# Redesigning an antibody Fv against a glutaredoxin family protein

The target, from a Spirochaetales bacterium: MSIYEKIPFMQEAGNSTGHEVTVYALSTCGFCKRAIAYLKEKNVAFRYVYVDTLPQDVRQELKTTLRDTFQRSLLYPYLVVDGNQVVTGFVKEKWDELIGITPSGT

The starting heavy-chain and light-chain variable domains: VH: EVQLVESGGGLVQPGGSLRLSCAASGFTISSYRMHWVRQAPGKGLEWVASINANVGSTYYADSVKGRFTISADTSKNTAYLQMNSLRAEDTAVYYCARELADGLFAYVLGYWGQGTLVTVSS VL: DIQMTQSPSSLSASVGDRVTITCRASQSIPNLLAWYQQKPGKAPKLLIYSAKNLHSGVPSRFSGSRSGTDFTLTISSLQPEDFATYYCQQNPGTRLTFGQGTKVEIK

Predicted starting complex, target first:
């Protein structure tokens, strides 16, 4: 059983962008809440989890796996697109590009 | 037990069409990314196409873009590769493969079928 | 585009030898590199995923490592069943890219 099968992701309905969108967040993180609200506002289908609410062994295994895989520090929110591309932090322009969000007002 | 069984290969003339099937068992095809990988006689492995049926995304190698279409029928638990406008360089054994696990291992090919031979010849 | 250069293209070795195969990326990539073994007339089999993790059922004589942009598959003591072709594979974005293969031959 892979670590990802142990994670109780919250599933958010929305329009498919053609990409698999996963957000790792902290429940106490303002930028994380802002990022999740942004995706909901854009009606994007995605999944997310508050890493700080996971059992400690699951949380530690997840953190180790993400750092090892992507060779970078865990900074929240942690966006993974299609299982292989990462943006750390809520950088709206980079999130729009990787997720395939069309800019508002176009 | 995860199993993948390809079918539909055969001899076809250039410009012709074939549809390959990948019958899956031991898992639900919409829960994992599925891939087609081909191998020309005596050559290396070449990725052809991928599908994530859960989100409806498809991806293609440049060499087949516009000619091949990957799809899935979740009611039959089967993935397909529709190959149109076939060329001699498309001659290969075509393998169906499933990702190892959902998430960060999405493009690690953990399970493979036996392959089906496609020969494109005048 | 990220190029994967696999070396050597072939090698000859004896049972019991230590064998090293290298896959070099043209630029830094995530640890999403896999190694596959393929025997003639058979489908490839996954050996190593995420650069260093042994797939279930793969003998412990197989190992993977990384140094910078160089990824290495090592067979610590070659066995008769290990004579095969080995491929690395990475996936920048949504594409999969295989190395050209390394054929490991007896003697």
């Amino acid at each position: 059983m892979s670590i990802y099968e142990k994670i109780p992701f919250m599933q958010e309905a929305g329009n498919s962008t053609g990409h698999e969108v996963t957000v790792y967040a902290l429940s106490t993180c303002g930028f994380c809440k802002r990022a999740i609200a942004y995706l909901k506002e854009k009606n994007v289908a995605f999944r997310y989890v508050y890493v700080d609410t996971l059992p400690q062994d699951v949380r530690q295994e997840l953190k180790t796996t993400l750092r090892d895989t992507f060779q970078r520090s865990l900074l929240y929110p942690y966006l993974v697109v299609d299982g292989n591309q990462v943006v750390t932090g809520f950088v709206k322009e980079k999130w729009d590009e990787l997720i395939g969000i069309t800019p508002s007002g176009t | 037990e995860v199993q993948l069984v390809e079918s539909g290969g055969g001899l076809v003339q250039p410009g012709g069409s074939l549809r390959l099937s990948c019958a899956a068992s031991g898992f639900t095809i919409s829960s994992y990314r599925m891939h087609w990988v081909r191998q020309a006689p005596g050559k290396g492995l070449e990725w052809v196409a991928s599908i994530n049926a859960n989100v409806g995304s498809t991806y293609y190698a440049d060499s087949v873009k516009g000619r091949f279409t990957i799809s899935a029928d979740t009611s039959k638990n089967t993935a397909y590769l529709q190959m149109n406008s076939l060329r001699a360089e498309d001659t290969a054994v075509y393998y169906c493969a499933r990702e190892l696990a959902d998430g960060l291992f999405a493009y690690v090919l953990g399970y493979w079928g036996q392959g089906t031979l496609v020969t494109v010849s005048s | 585009d990220i190029q994967m250069t696999q070396s050597p293209s072939s090698l000859s070795a004896s049972v019991g030898d230590r064998v090293t195969i290298t896959c070099r990326a043209s630029q830094s990539i995530p640890n999403l590199l896999a190694w596959y073994q393929q025997k003639p007339g058979k489908a490839p089999k996954l050996l190593i995923y995420s650069a260093k993790n042994l797939h279930s059922g793969v003998p412990s004589r197989f190992s993977g490592s990384r140094s910078g942009t160089d990824f290495t598959l090592t067979i610590s003591s070659l066995q008769p069943e290990d004579f095969a072709t080995y491929y690395c594979q990475q996936n920048p974005g949504t594409r999969l890219t295989f190395g050209q293969g390394t054929k490991v031959e007896i003697k």

The site spans the target's helical Y4 and L66–F70, its S16–E20 loop, strand residue R47, and D82–Q85, where a loop enters a strand. Numbering is sequential along each chain. All structures and effects on binding are computed predictions, not measurements. The starting design is the initial lead, and each mutant is built from and compared with the current lead.

## Heavy-chain R33L, A101V, F105M and Y107F

Heavy-chain R33 forms salt bridges with target E20 and D82. In CDR-H3, A101 grazes target S2, F105 rests against it, and Y107 lies on target D82 and N84.

This mutant is predicted to be a much weaker binder than the current lead. It has no reliable pose, so its contacts are unknown. Removing a positive charge beside acidic residues may contribute.

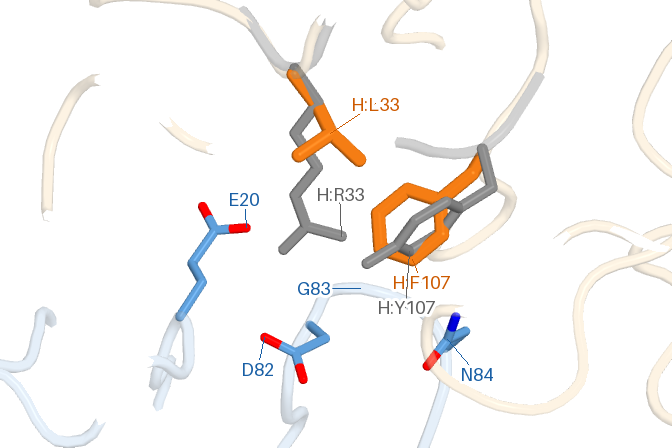
Heavy-chain R33L and Y107F overlaid on the lead's pose near target E20, D82 and N84, with old side chains gray, new ones orange and target residues blue. These views use one predicted model apiece and draw its polar contacts as dashes; the text counts only contacts that most of the models share.

## Heavy-chain V55I and light-chain L32H

The backbone of heavy-chain V55 hydrogen-bonds to target S16, while light-chain L32 packs against target T69 and N84.

The modelled complex is likely far looser, and its arrangement is uncertain. Isoleucine can still make backbone bonds, so suspicion falls on its extra bulk or on the polar histidine.

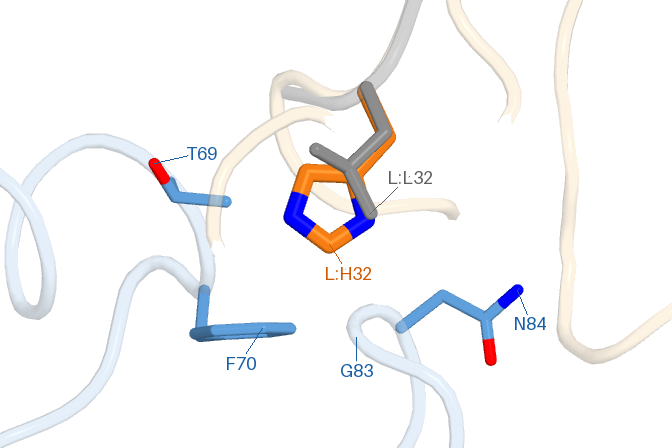
Light-chain L32H overlaid on the lead's pose near target T69, F70 and N84.

## Heavy-chain L104T and A106V

Heavy-chain L104 sits against target Y4, L66 and F70, and A106 brushes target D82.

Following these replacements, the complex shows impaired predicted binding and no dependable pose. Threonine may be too polar for this hydrophobic patch, or valine may crowd its surroundings.

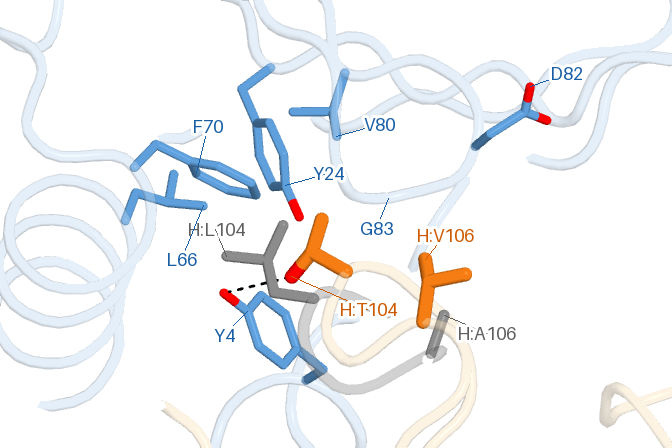
Heavy-chain L104T and A106V near target Y4, L66, F70 and D82.

## Heavy-chain V55L and G103T, light-chain N31Q and N91T

Heavy-chain V55 bonds to target S16, and G103 skims target Y4, R47 and G83. Light-chain N31 hydrogen-bonds to the backbone of target D68 and T69, and light-chain N91 uses its backbone to bond to target N84.

The mutant is expected to bind less avidly, and cannot be placed with confidence. Glutamine's extra length could upset the bonding at light-chain 31, though any of the replacements might be responsible.

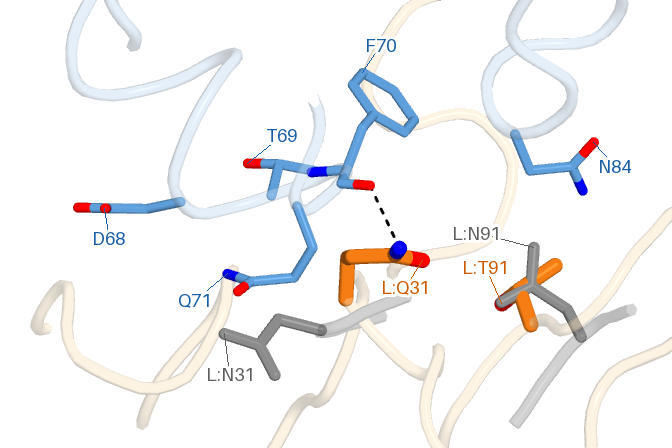
Light-chain N31Q and N91T near target D68, T69 and N84.

## Heavy-chain R33G and light-chain L32Y

Heavy-chain R33 pairs with target E20 and D82, and light-chain L32 contacts target T69 and N84.

Against the current lead, the prediction is much weaker binding. No trustworthy pose emerges. Glycine gives up the charge and tyrosine adds a large ring, and either could be costly.

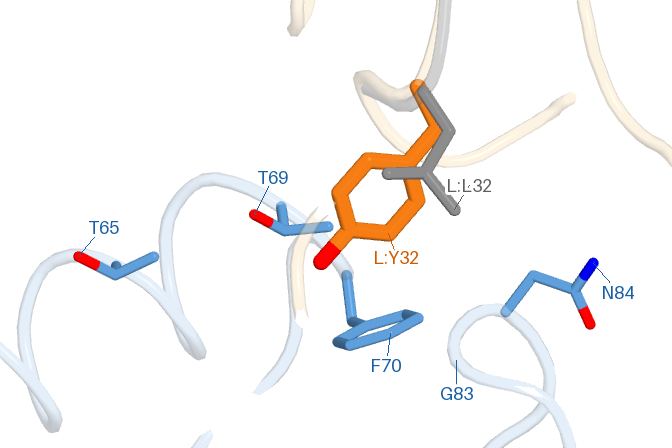
Light-chain L32Y overlaid on the lead's pose near target T69, F70 and N84.

## Heavy-chain L104P and light-chain T94N

Heavy-chain L104 covers target Y4, L66 and F70. Light-chain T94, in CDR-L3, only just reaches target D82 and N84.

Carrying these replacements, the binder forms a far stronger predicted interaction, and this mutant becomes the current lead. Heavy-chain P104 packs against target Y4 and T69, and light-chain N94 hydrogen-bonds to target D82. Heavy-chain Y107 gains a bond to that aspartate's backbone, while heavy-chain R33 loses its salt bridge to it.

Proline may stiffen CDR-H3 while remaining nonpolar, and asparagine's amide suits a carboxylate. Their contributions cannot be separated.

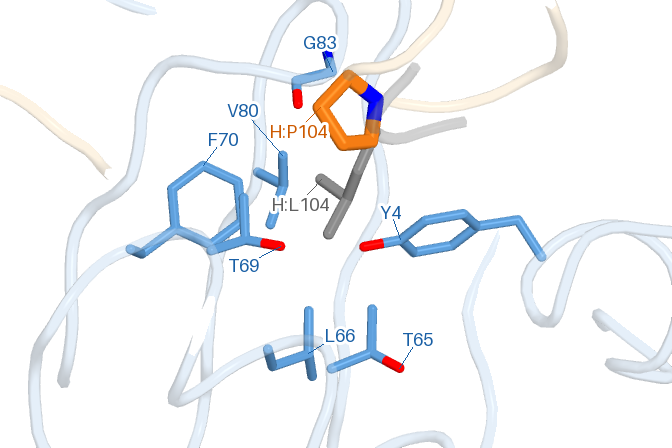
Heavy-chain L104P near target Y4, L66, T69 and F70.

## Heavy-chain V55G and light-chain N94Y

Heavy-chain V55 lies along target G18, H19 and E20 and bonds to target S16. Light-chain N94 bonds to target D82.

This mutant is a much weaker predicted binder than the current lead, with an unresolved pose. Glycine removes packing surface, and tyrosine probably cannot reproduce the short amide's geometry.

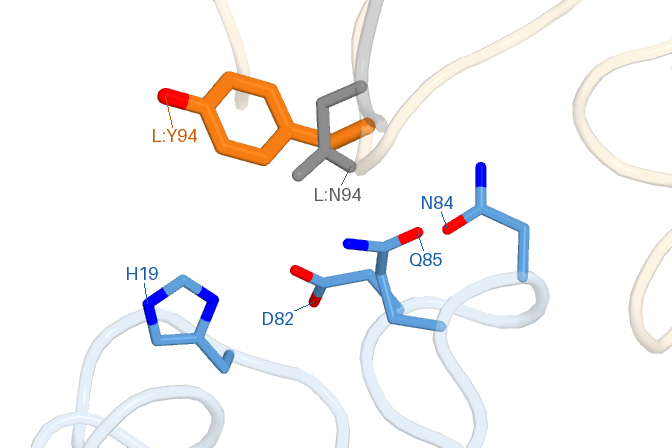
Light-chain N94Y near target H19, D82 and N84.

## Heavy-chain S57N and Y59H, light-chain L32P and N94K

Heavy-chain S57 rests on target G18, and Y59 grazes target G18, H19 and D82. Light-chain L32 meets target T69 and N84, and N94 bonds to target D82.

The complex is predicted to be far looser, with no convincing arrangement. Lysine might seem a natural partner for target D82, but any benefit could be masked, for instance by proline distorting CDR-L1.

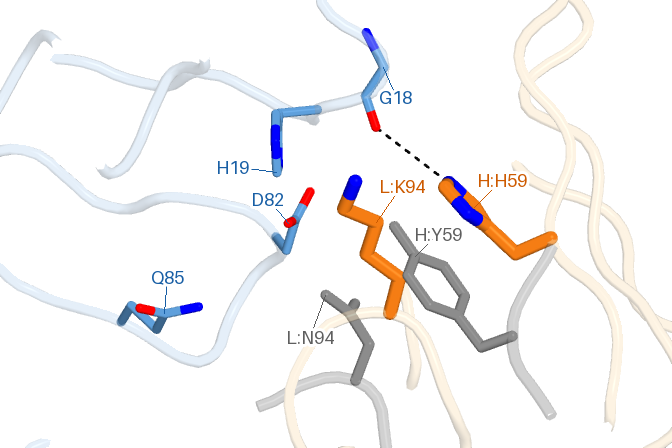
Light-chain N94K and heavy-chain Y59H near target G18, H19 and D82.

## Heavy-chain V55G and light-chain L32Y

Heavy-chain V55 lines the target's S16–E20 loop, and light-chain L32 touches target T69 and N84.

Following these replacements, computed binding is severely impaired and the pose is uncertain. Each has already appeared in an unfavorable pair, which suggests that size matters at these positions without isolating either.

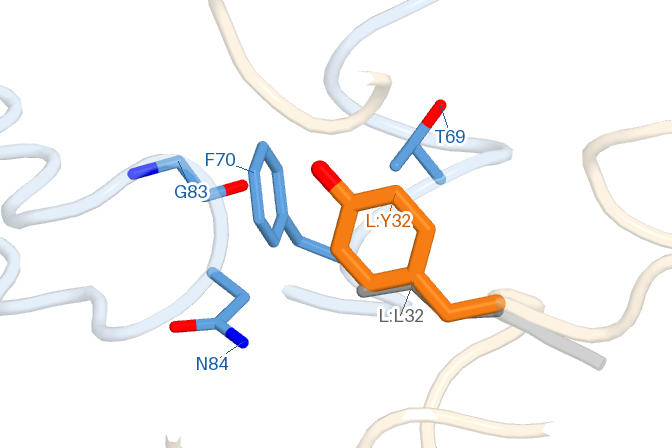
Light-chain L32Y near target T69, F70 and N84.

## Heavy-chain D102F, light-chain P30L, N31V and N91D

Heavy-chain D102 forms a salt bridge with target R47 but sits near the like-charged target E20. Light-chain P30 packs against target F70, N31 bonds to target D68 and T69, and N91 to target N84.

The mutant is expected to bind far less avidly, and yields no credible pose. Losing the salt bridge and the light-chain N31 amide may outweigh any relief from repulsion.

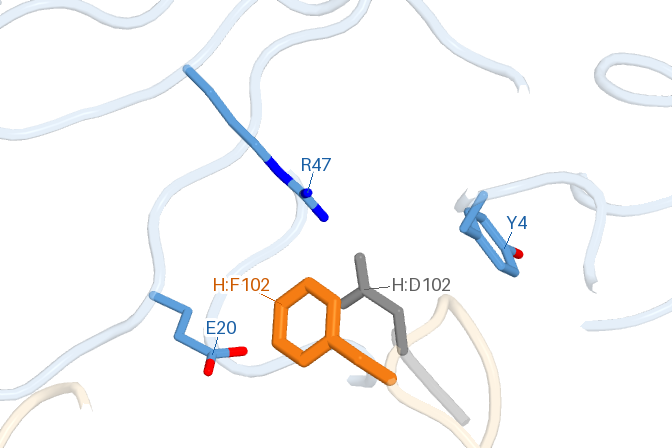
Heavy-chain D102F overlaid on the lead's pose near target Y4, E20 and R47.

## Heavy-chain N54R and light-chain P92F

Neither heavy-chain N54 nor light-chain P92 touches the target consistently.

Against the current lead, the prediction is stronger binding, and both replacements are carried forward. Heavy-chain R54 forms a salt bridge with target E20. Light-chain F92 packs against target Q85 and bonds through its backbone to target N84 and Q85. Light-chain L32 gains contact with target F70, while heavy-chain Y107 lets go of target D82.

Arginine brings reach and complementary charge, and replacing proline frees a backbone NH for hydrogen bonding. Either or both could explain the gain.

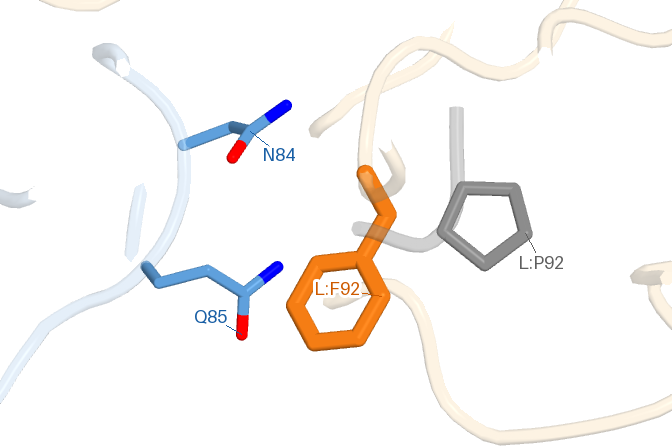
Light-chain P92F beside target N84 and Q85.

## Heavy-chain G103S and P104M, light-chain N91Y and G93S

Heavy-chain G103 skims target Y4, R47 and G83, and P104 contacts target Y4, T69 and F70. Light-chain N91 and G93 make backbone bonds to target N84.

This mutant forms a stronger predicted interaction and becomes the current lead. Heavy-chain S103 hydrogen-bonds to target R47, and M104 reaches target T22, Y24 and V80 as well as Y4 and F70. Light-chain Y91 keeps its backbone bond, S93 now only brushes target N84, and N94 gains a bond to it. Light-chain K52 regains a salt bridge with target D68. Heavy-chain R33 loses its bridge to target E20, and heavy-chain D102 no longer crowds that acid.

Flexible methionine plausibly fills the hydrophobic patch better, although it is not tested alone.

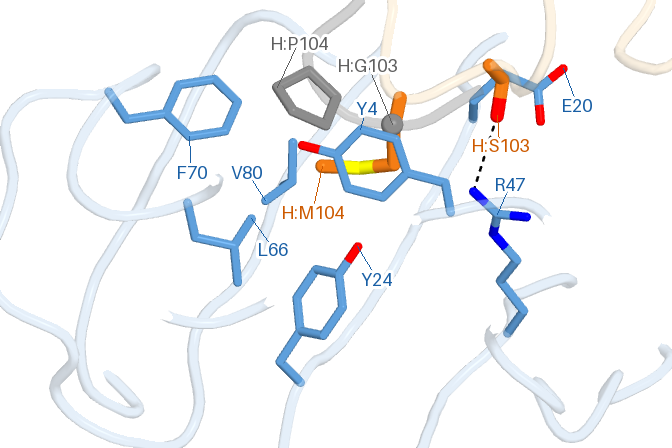
Heavy-chain P104M and G103S near target Y4, Y24, R47, F70 and V80.

## Heavy-chain R33E, A101P and S103N, light-chain Y91F

Heavy-chain R33 bonds to the backbone of target D82, A101 grazes target E5, and S103 bonds to target R47. Light-chain Y91 makes a backbone bond to target N84.

This mutant is predicted to be a much weaker binder, with no settled pose. Glutamate may be repelled by target E20 and D82, and proline could reshape CDR-H3.

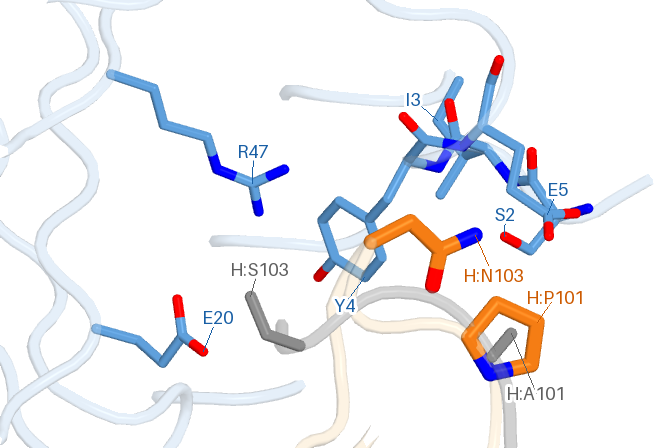
Heavy-chain S103N and A101P overlaid on the lead's pose near target E5, E20 and R47.

## Heavy-chain R54Y and light-chain L32E

Heavy-chain R54 pairs with target E20, and light-chain L32 packs against target F70 and N84.

The modelled complex is likely far looser, and its geometry is unclear. Tyrosine cannot keep the salt bridge, and glutamate probably suits the target's aromatic ring poorly.

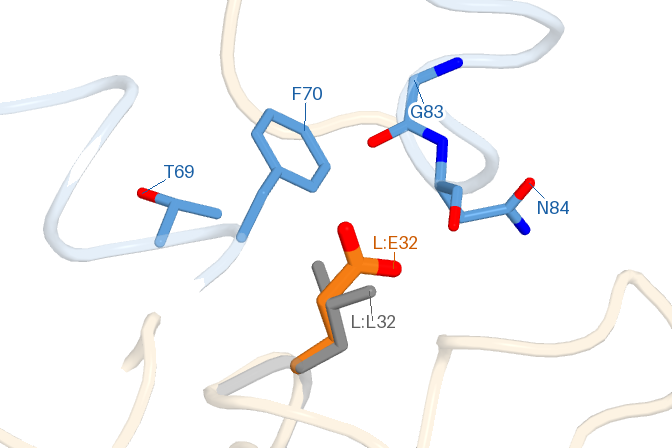
Light-chain L32E overlaid on the lead's pose near target F70 and N84.

## Heavy-chain F105T, light-chain N31D, S93D and N94D

Heavy-chain F105 rests on target S2 and Y4. Light-chain N31 bonds to target D68 and T69, S93 brushes target N84, and N94 bonds to target D82 and N84.

Following these replacements, predicted binding is severely impaired, without a reliable pose. The aspartates likely remove hydrogen-bond donors and repel target D68 and D82, while threonine sacrifices aromatic packing.

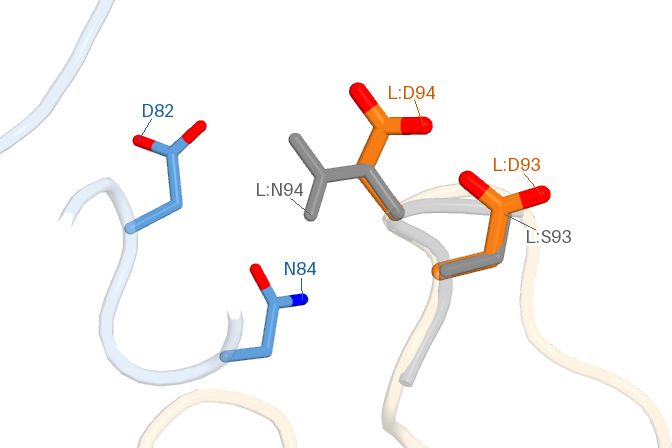
Light-chain N94D and S93D overlaid on the lead's pose near target D82 and N84.

## What the target wants from a binder

The best design carries heavy-chain N54R, G103S and L104M with light-chain N91Y, P92F, G93S and T94N. Its modelled interface is confident, and its predicted binding is far better than at the start.

Its sequence: VH: EVQLVESGGGLVQPGGSLRLSCAASGFTISSYRMHWVRQAPGKGLEWVASINARVGSTYYADSVKGRFTISADTSKNTAYLQMNSLRAEDTAVYYCARELADSMFAYVLGYWGQGTLVTVSS VL: DIQMTQSPSSLSASVGDRVTITCRASQSIPNLLAWYQQKPGKAPKLLIYSAKNLHSGVPSRFSGSRSGTDFTLTISSLQPEDFATYYCQQYFSNRLTFGQGTKVEIK

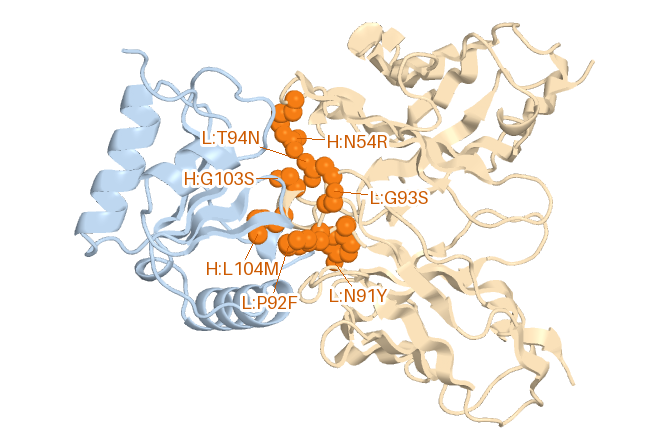
The final complex, with the target pale blue, the binder pale orange and side chains that differ from the start as orange spheres.

The predictions favor a nonpolar side chain at heavy-chain 104, with methionine reaching across target Y4, Y24, F70 and V80, flanked by heavy-chain F105 and light-chain L32. They favor complementary charges: heavy-chain R54 for target E20, heavy-chain D102 for target R47, and light-chain K52 for target D68.

Hydrogen bonds complete the modelled interface. Heavy-chain S103 serves target R47, the light-chain 91–92 backbone engages target N84 and Q85, and asparagines at light-chain 31 and 94 meet target D68–T69 and D82/N84.

The predictions argue against adding acids near target E20, D68 or D82. Every mutant that replaces heavy-chain R33 or V55, or light-chain N31 or L32, also fares worse. Because replacements always come in groups, these are patterns to test singly.